Engineer: An arginine sits on an exposed strand of our target, a SelT/SelW/SelH family protein from Halosimplex, with acidic residues on either side.

The target sequence is: MTTVTLTYCVPCGFRERALDTQEAILTSLEGEIDRFELVMGDHGVFRVEVGDEIVFEKERDTFDVDAIVRNVRGEL

The starting design, a 90-residue minibinder, is: NSLVLEDAYRDGGTLVAILRFRDARLRITVTEDLPATVEFLTDDPSITDVSASAAPGGVPDRLAVSVAYTDDEGRRRLVIFFFDLDRLPN

Here is the predicted structure of the unmutated complex.
């Protein structure tokens, strides 16, 4: 069972970016994913995980949707 | 929290799936060329919405089930689960 989780800060105004990222991931990888979870958080969070592996985190990484999709694919 | 397939069967030209999420049990009905429908057999107060869709056409499809709920930490979650319809009984 493959789960992709996108957690984003609601009060930070990240909703549109989160939905765009979700669309990019699903456009390429929907057939490889059993569960996509969008988690509404706070405190500046923007994170993408595959299972327990963090493949993108705002405080660590530069935002690049194509890189996120590649890294998600690499964990599938 | 997982969406668990408890039963599935064909009723005429319709595929029926019985699913469980948290305390809720759901009947999802998939008929070719019609929107999938969702019926709560047992409710769960943390769930605010459930929807389902299947790709149209004559190709075996995945079923997408979206659940909006409040988790045990009080956070809202929107989760999409994908099921292969090929795994359902005739």
């Amino acid at each position: 069972m493959t789960t992709v989780t996108l957690t984003y800060c609601v009060p930070c105004g990240f909703r549109e970016r989160a939905l765009d990222t979700q669309e990019a991931i699903l456009t390429s990888l929907e057939g490889e994913i059993d569960r996509f979870e969008l988690v509404m958080g706070d405190h500046g969070v923007f994170r993408v995980e595959v299972g327990d592996e963090i493949v993108f985190e705002k405080e660590r990484d530069t935002f690049d949707v194509d890189a996120i999709v590649r890294n998600v694919r690499g964990e599938l | 929290n997982s969406l668990v397939l408890e039963d599935a069967y064909r009723d005429g030209g319709t595929l029926v799936a019985i699913l469980r999420f948290r305390d809720a049990r759901l009947r999802i009905t998939v008929t070719e060329d019609l929107p999938a429908t969702v019926e709560f057999l047992t409710d769960d107060p943390s769930i605010t919405d459930v929807s389902a869709s299947a790709a149209p056409g004559g190709v075996p499809d995945r079923l997408a089930v979206s659940v909006a709920y409040t988790d045990d930490e009080g956070r809202r979650r929107l989760v999409i689960f994908f099921f292969d319809l090929d795994r359902l009984p005739n």

How do they meet?

Analyst: All structures and binding outcomes here are computed predictions, with no assay behind them. The arginine is target Arg35. The binder's seventh strand pairs with that target strand: binder Arg76, Leu78, Ile80 and Phe82 form backbone hydrogen bonds with target Met40, Leu38, Phe36 and Asp34, respectively. Each step mutates the reference, meaning the best design so far, and is compared with it.

Engineer: Take Arg75His. Binder Arg75, on the pairing strand, only grazes target Met40. Does predicted binding go up, down or stay flat?

Analyst: Flat. The histidine makes no lasting target contact, and the arginine probably had little to lose. The starting design remains the reference.

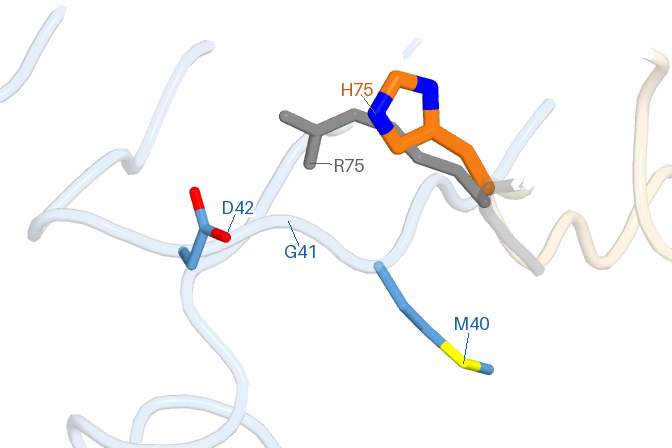
Arg75His near target Met40, Gly41 and Asp42, with the old side chain in gray, the new one in orange and the target's residues in blue. These views use one predicted model apiece and draw its polar contacts as dashes; some don't hold up in repeat predictions, and the text doesn't count them.

Engineer: On the same strand, binder Phe81 rests against target Arg35. What is the expected outcome of Phe81Ser?

Analyst: Probably unchanged binding, so the reference stands. Serine just brushes target Asp34 and Arg35, and binder Phe82 loses its packing against Asp34. Binder Ser2 gains a hydrogen bond to Arg35, which may compensate.

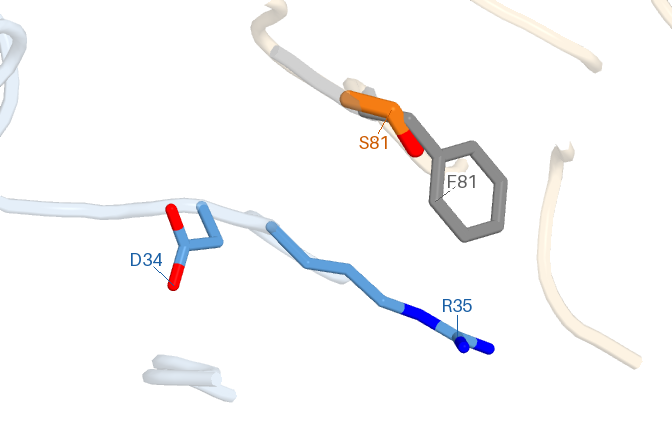
Phe81Ser beside target Asp34 and Arg35.

Engineer: Binder Val79, mid-strand, lies against target Arg35 and Glu37. Is Val79Leu expected to increase affinity?

Analyst: No, a decrease is expected. The binder no longer settles into a reliable position, so there are no new contacts to read. Valine branches close to the backbone, which suits strands; leucine may fit less well.

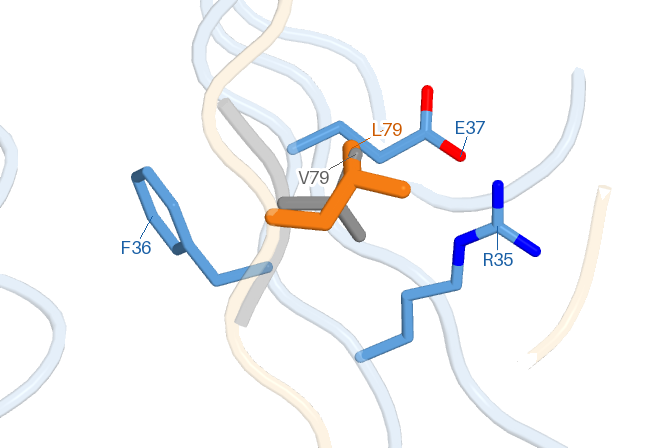
Val79Leu with target Arg35, Phe36 and Glu37.

Engineer: Both target residues touching that valine are charged. Does Val79Gln retain, exceed or fall short of the reference's predicted binding?

Analyst: It falls short, and its placement is uncertain too. Glutamine could in principle hydrogen-bond with either, but a long, flexible side chain may support the strand less well.

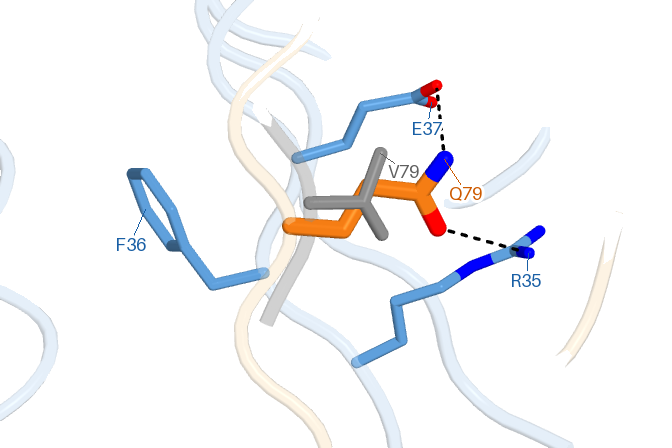
Val79Gln with target Arg35, Phe36 and Glu37.

Engineer: Binder Phe82 nestles against target Leu26, Glu30 and Asp34, besides its backbone bond to Asp34. Predict the consequence of Phe82Arg for target engagement.

Analyst: Probably weaker engagement, with no trustworthy bound arrangement. The nearby acids might seem to invite arginine, but I infer that the ring's broad nonpolar contact with the helix carrying Leu26 and Glu30 matters more.

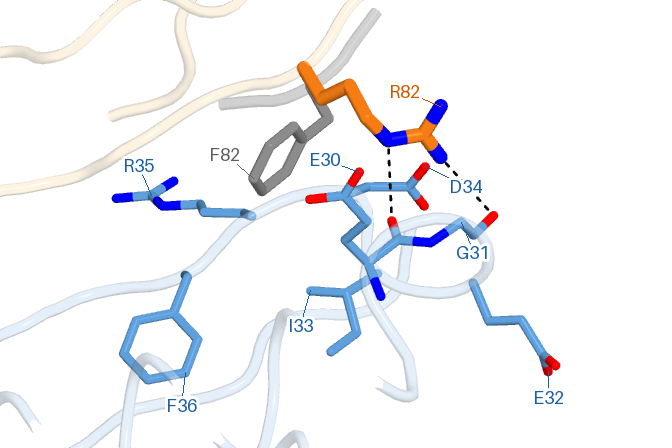
Phe82Arg with the target stretch from Glu30 to Phe36.

Engineer: Binder Ile80 makes a backbone hydrogen bond with target Phe36. Up, down or flat for the predicted binding of Ile80Val?

Analyst: Down, and the docking becomes uncertain. Valine can make the same backbone bond, so the contacts don't explain this. The extra carbon of isoleucine may help support the strand.

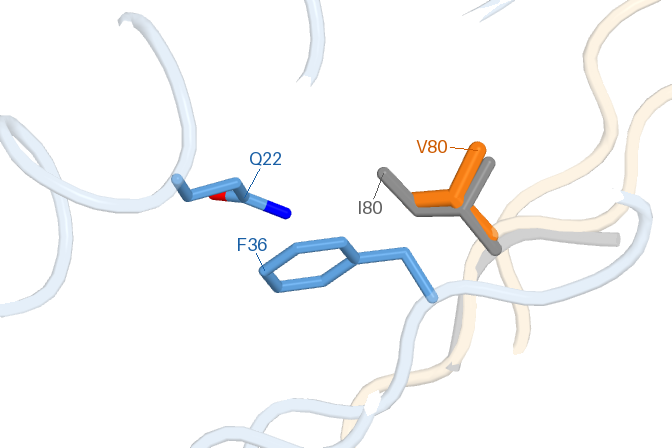
Ile80Val near target Gln22 and Phe36.

Engineer: Back to the binder ring against target Leu26, Glu30 and Asp34. What outcome is expected for Phe82Leu?

Analyst: Probably diminished binding, again without a dependable placement. Since leucine is hydrophobic and also loses out, the site seems to favor phenylalanine's size and flat shape.

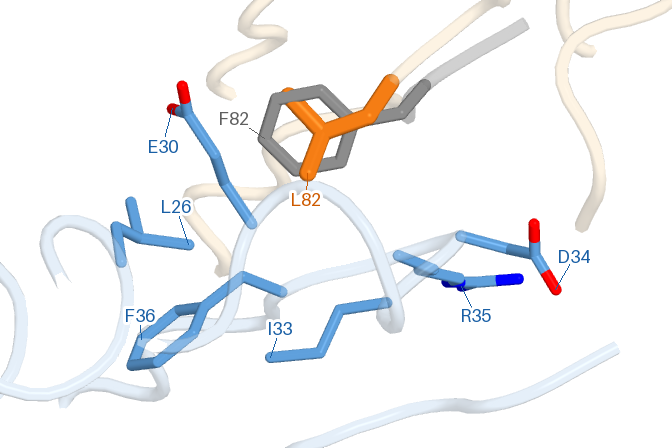
Phe82Leu among target Leu26, Glu30, Ile33, Asp34, Arg35 and Phe36.

Engineer: Val79Tyr puts a ring where the binder's valine meets target Arg35 and Glu37. Should we expect higher affinity?

Analyst: No, lower affinity is expected, and the complex is poorly defined. Leucine, glutamine and tyrosine differ chemically, but all are larger than valine and lack its early branch, which suggests that shape matters here.

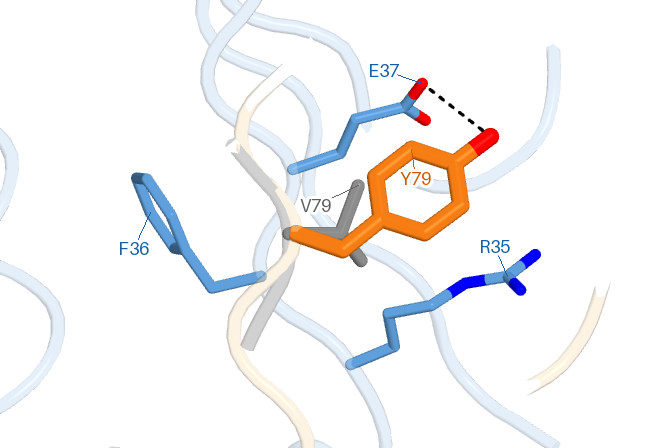
Val79Tyr with target Arg35, Phe36 and Glu37.

Engineer: Arg75Lys keeps the charge on the binder residue that skims target Met40. Is predicted binding retained, exceeded or reduced?

Analyst: Retained. Lysine skims Met40 just as lightly. Together with the histidine result, that suggests a permissive position at the rim of the interface. The reference stays.

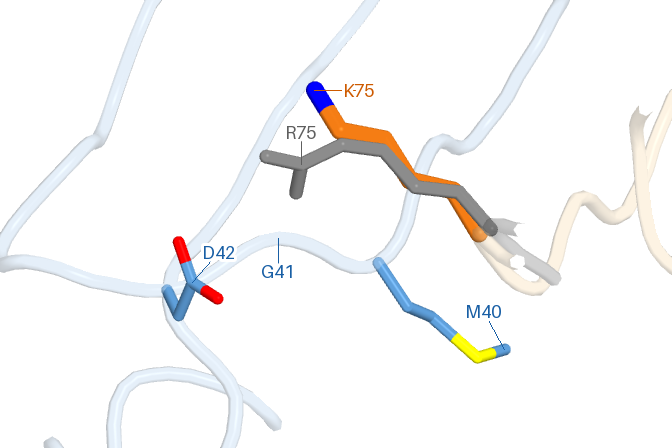
Arg75Lys near target Met40, Gly41 and Asp42.

Engineer: Phe81Asp replaces the binder ring lying against target Arg35 with an acid. What do you predict for engagement?

Analyst: Probably no change, so it isn't kept. Aspartate touches Arg35 and forms a salt bridge with it. As with serine, binder Ser2 gains a hydrogen bond to Arg35 while binder Phe82 loses packing against target Asp34. An exposed salt bridge may barely repay the cost of displacing water.

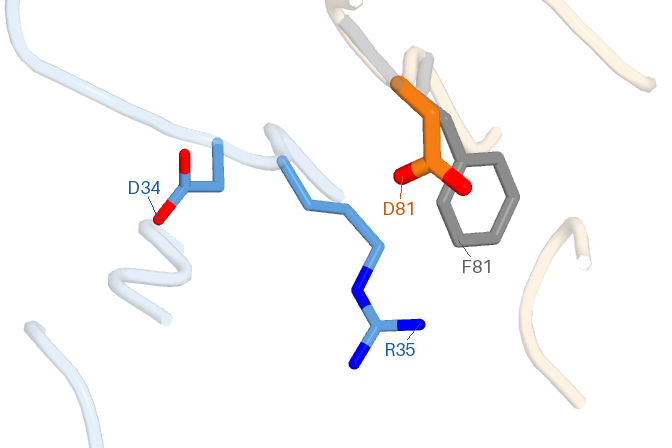
Phe81Asp beside target Asp34 and Arg35.

Engineer: Binder Asn1, at the chain's tip, hydrogen-bonds through its backbone to target Arg35. With Asn1His, is the prediction up, down or flat?

Analyst: Flat, and the reference holds. Histidine keeps the bond, presumably because a backbone interaction asks little of the side chain.

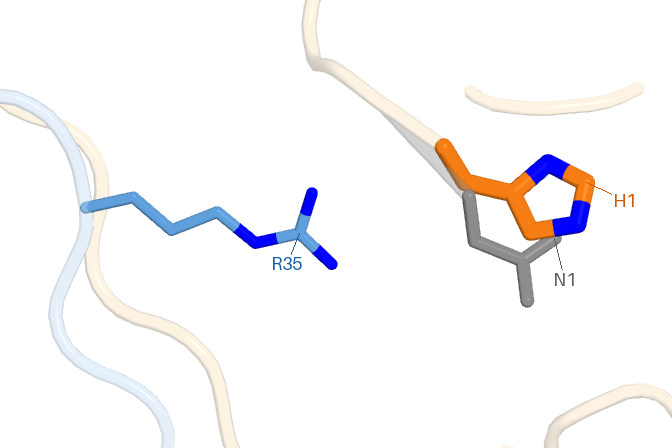
Asn1His next to target Arg35.

Engineer: On the pairing strand, binder Arg77 forms a salt bridge with target Glu37 and leans on Val39. What is the expected outcome of Arg77Glu?

Analyst: Probably unchanged binding, even though like charges now sit close together. The glutamate still touches Val39, and binder Arg75 joins it there. That may offset the loss, or the bridge may be worth little. We still have the starting design as the reference.

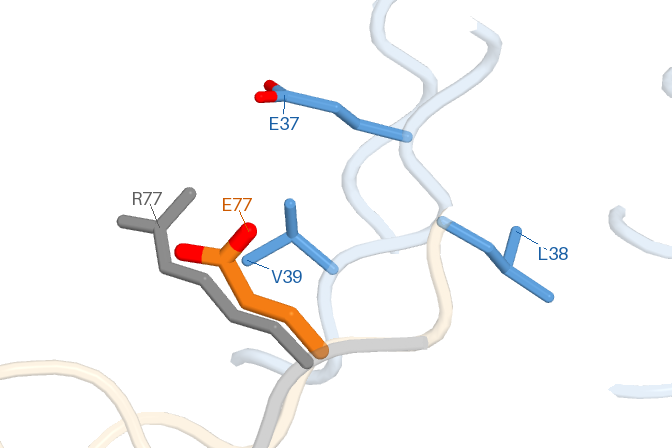
Arg77Glu across from target Glu37, Leu38 and Val39.

Engineer: Binder Phe40, on the fourth strand, has no lasting contact with the target. Is Phe40Trp expected to raise affinity?

Analyst: Yes, a large increase is expected, and this becomes the reference. Tryptophan makes no lasting target contact either, so its contacts offer no explanation. The larger ring might steady the binder's own fold and, through it, the pairing strand.

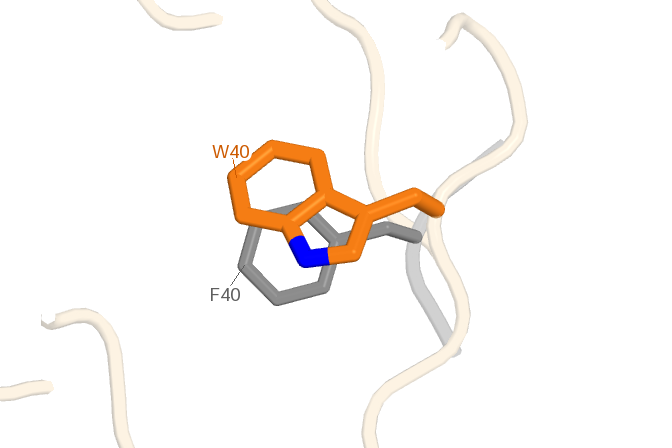
Phe40Trp, with the old binder overlaid on the new pose and no target residue near enough to draw.

Engineer: Binder Arg10, on the first strand, also lacks a regular target contact. Does Arg10Leu match, exceed or fall short of the new reference's predicted binding?

Analyst: It exceeds it, so the reference now carries Trp40 and Leu10. Leucine stays clear of the target too. Any benefit is presumably indirect, perhaps through better packing within the binder.

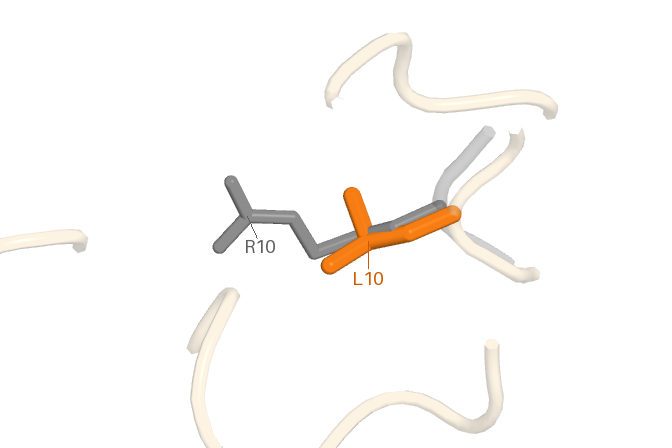
Arg10Leu, with no target residue close enough to show.

Engineer: Binder Glu32 sits in a loop without consistent target contact. Predict what Glu32Asp does to engagement.

Analyst: Probably nothing, and we keep the glutamate. Aspartate preserves the charge and likewise stays off the target. Binder Leu5 picks up a contact with target Met1, to no evident benefit.

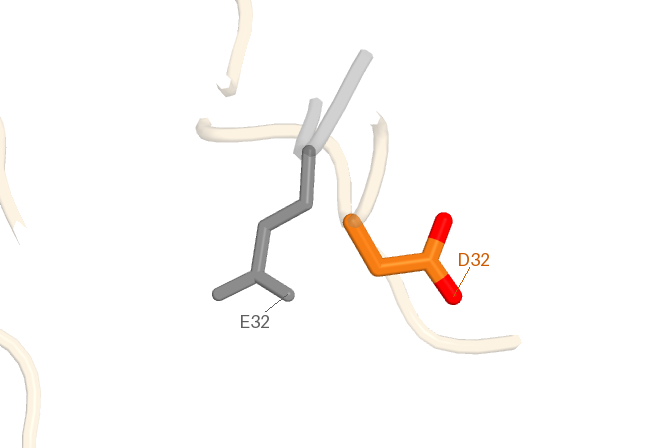
Glu32Asp in the binder, with no target residue within drawing range.

Engineer: In the present reference, binder Phe81 touches target Met1 as well as Arg35. Is Phe81Trp predicted to send binding up, down or neither?

Analyst: Down. Tryptophan keeps the Arg35 contact but loses Met1, and binder Arg77 stops packing against target Glu37. The bulkier ring may shift how the strands lie together.

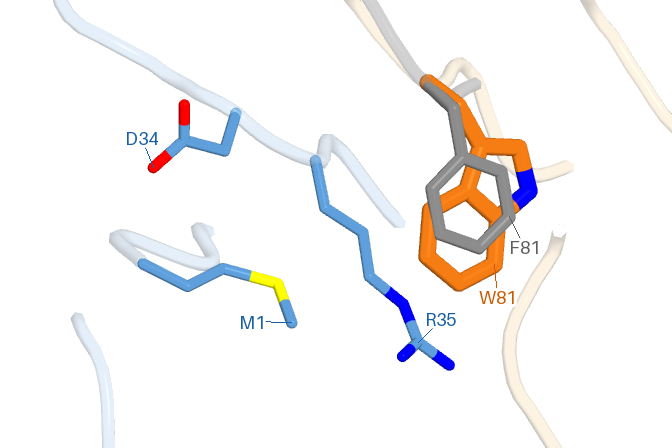
Phe81Trp with target Met1, Asp34 and Arg35.

Engineer: Binder Gly58 is in a loop and has no persistent target contact. What outcome do you expect from Gly58Leu?

Analyst: Probably improved binding, and it joins Trp40 and Leu10 in the reference. Leu58 lies against target Glu30 and hydrogen-bonds to it through its own backbone. Binder Arg62 gains a hydrogen bond to the backbone of target Gly31, while binder Arg75 loses contact with Val39. The loop seems to add a foothold at the end of the target helix, where leucine can cover glutamate's nonpolar stem.

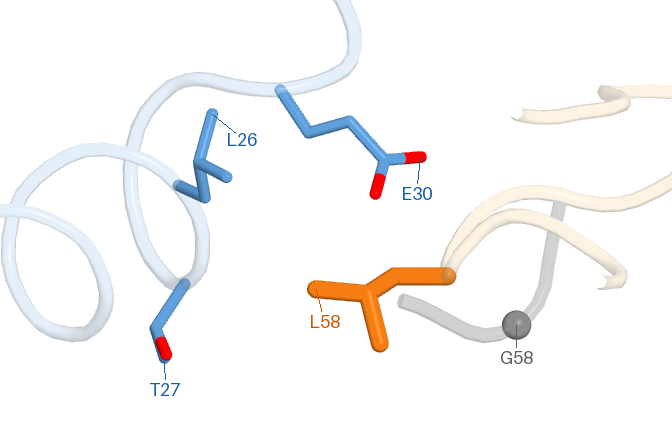
Gly58Leu near target Leu26, Thr27 and Glu30.

Engineer: Binder Phe81 now rests against target Arg35 alone. Is an increase in affinity expected from Phe81Gln?

Analyst: No, a large decrease is expected. Glutamine still touches Arg35, but the backbone hydrogen bond from binder Leu3 to that arginine gives way to one from Asn1, and binder Leu58 loses both its interactions with target Glu30. The ring may help hold this arrangement together. Serine and aspartate were tolerated in the starting design, so the position's importance may depend on the other mutations.

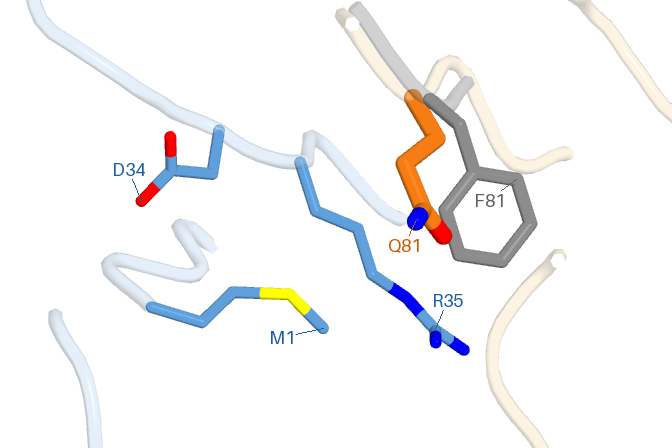
Phe81Gln with target Met1, Asp34 and Arg35.

Engineer: Binder Val79 still contacts target Arg35 and Glu37. On this reference, does Val79Leu retain, exceed or fall short of the predicted binding?

Analyst: It falls short. This time the complex stays well defined: leucine touches both residues, and binder Ser2 gains a hydrogen bond to Glu37. Those contacts don't account for the drop, but it fits the inferred preference for a compact, strand-friendly side chain.

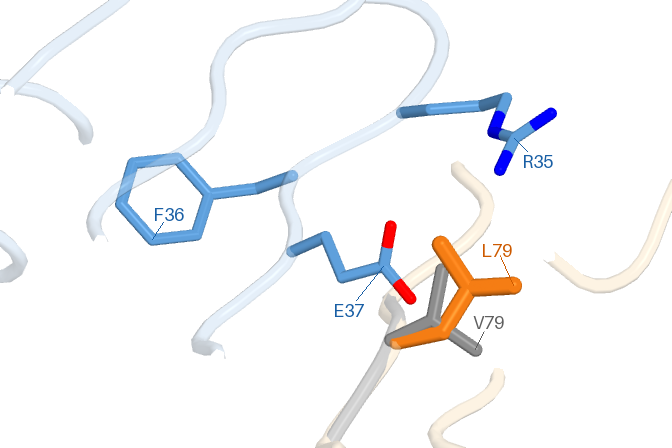
Val79Leu in the later reference, with target Arg35, Phe36 and Glu37.

Engineer: Which design comes out best overall?

Analyst: The one with Arg10Leu, Phe40Trp and Gly58Leu. It is predicted to bind far better than the start, with a confidently modelled interface.

Its sequence is: NSLVLEDAYLDGGTLVAILRFRDARLRITVTEDLPATVEWLTDDPSITDVSASAAPGLVPDRLAVSVAYTDDEGRRRLVIFFFDLDRLPN

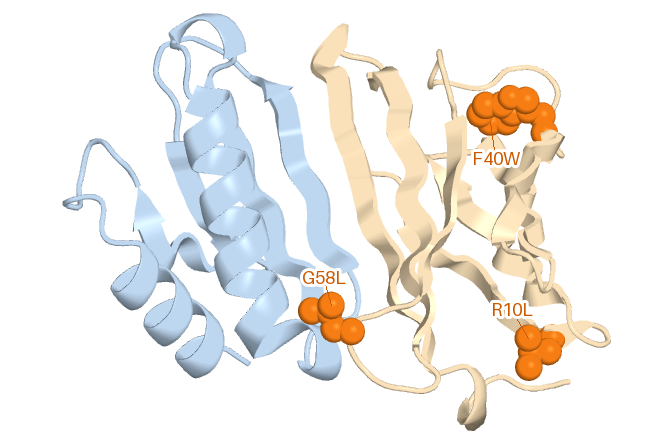
The whole final complex, with the target in pale blue, the binder in pale orange and the side chains that differ from the start as orange spheres.

Engineer: So what does this target want from a binder?

Analyst: The predictions favor a strand paired along target Asp34 to Met40, through the backbone of binder residues 76, 78, 80 and 82. On that strand, they favor compact valine at 79 against target Arg35 and Glu37, isoleucine at 80, and phenylalanine at 82 against target Leu26, Glu30, Ile33 and Asp34. In the improved designs, phenylalanine at 81 against Arg35 is also preferred.

They favor a foothold by the target helix as well, with binder Leu58 on Glu30 and binder Arg62 bonding to the backbone of Glu30, Gly31 and Ile33. Binder Leu3 and Tyr69 add hydrogen bonds to target Arg35 and Glu37, respectively, though neither was varied. Away from the interface, binder Trp40 and Leu10 are favored, possibly for supporting the fold.

Binder positions 1, 32, 75 and 77 tolerate the mutations tried, and neither adding a salt bridge at 81 nor removing one at 77 shifts the starting design's predicted binding. The changes to avoid, on these predictions, are enlarging Val79, trimming Ile80, replacing the ring of Phe82, and putting tryptophan or glutamine at 81.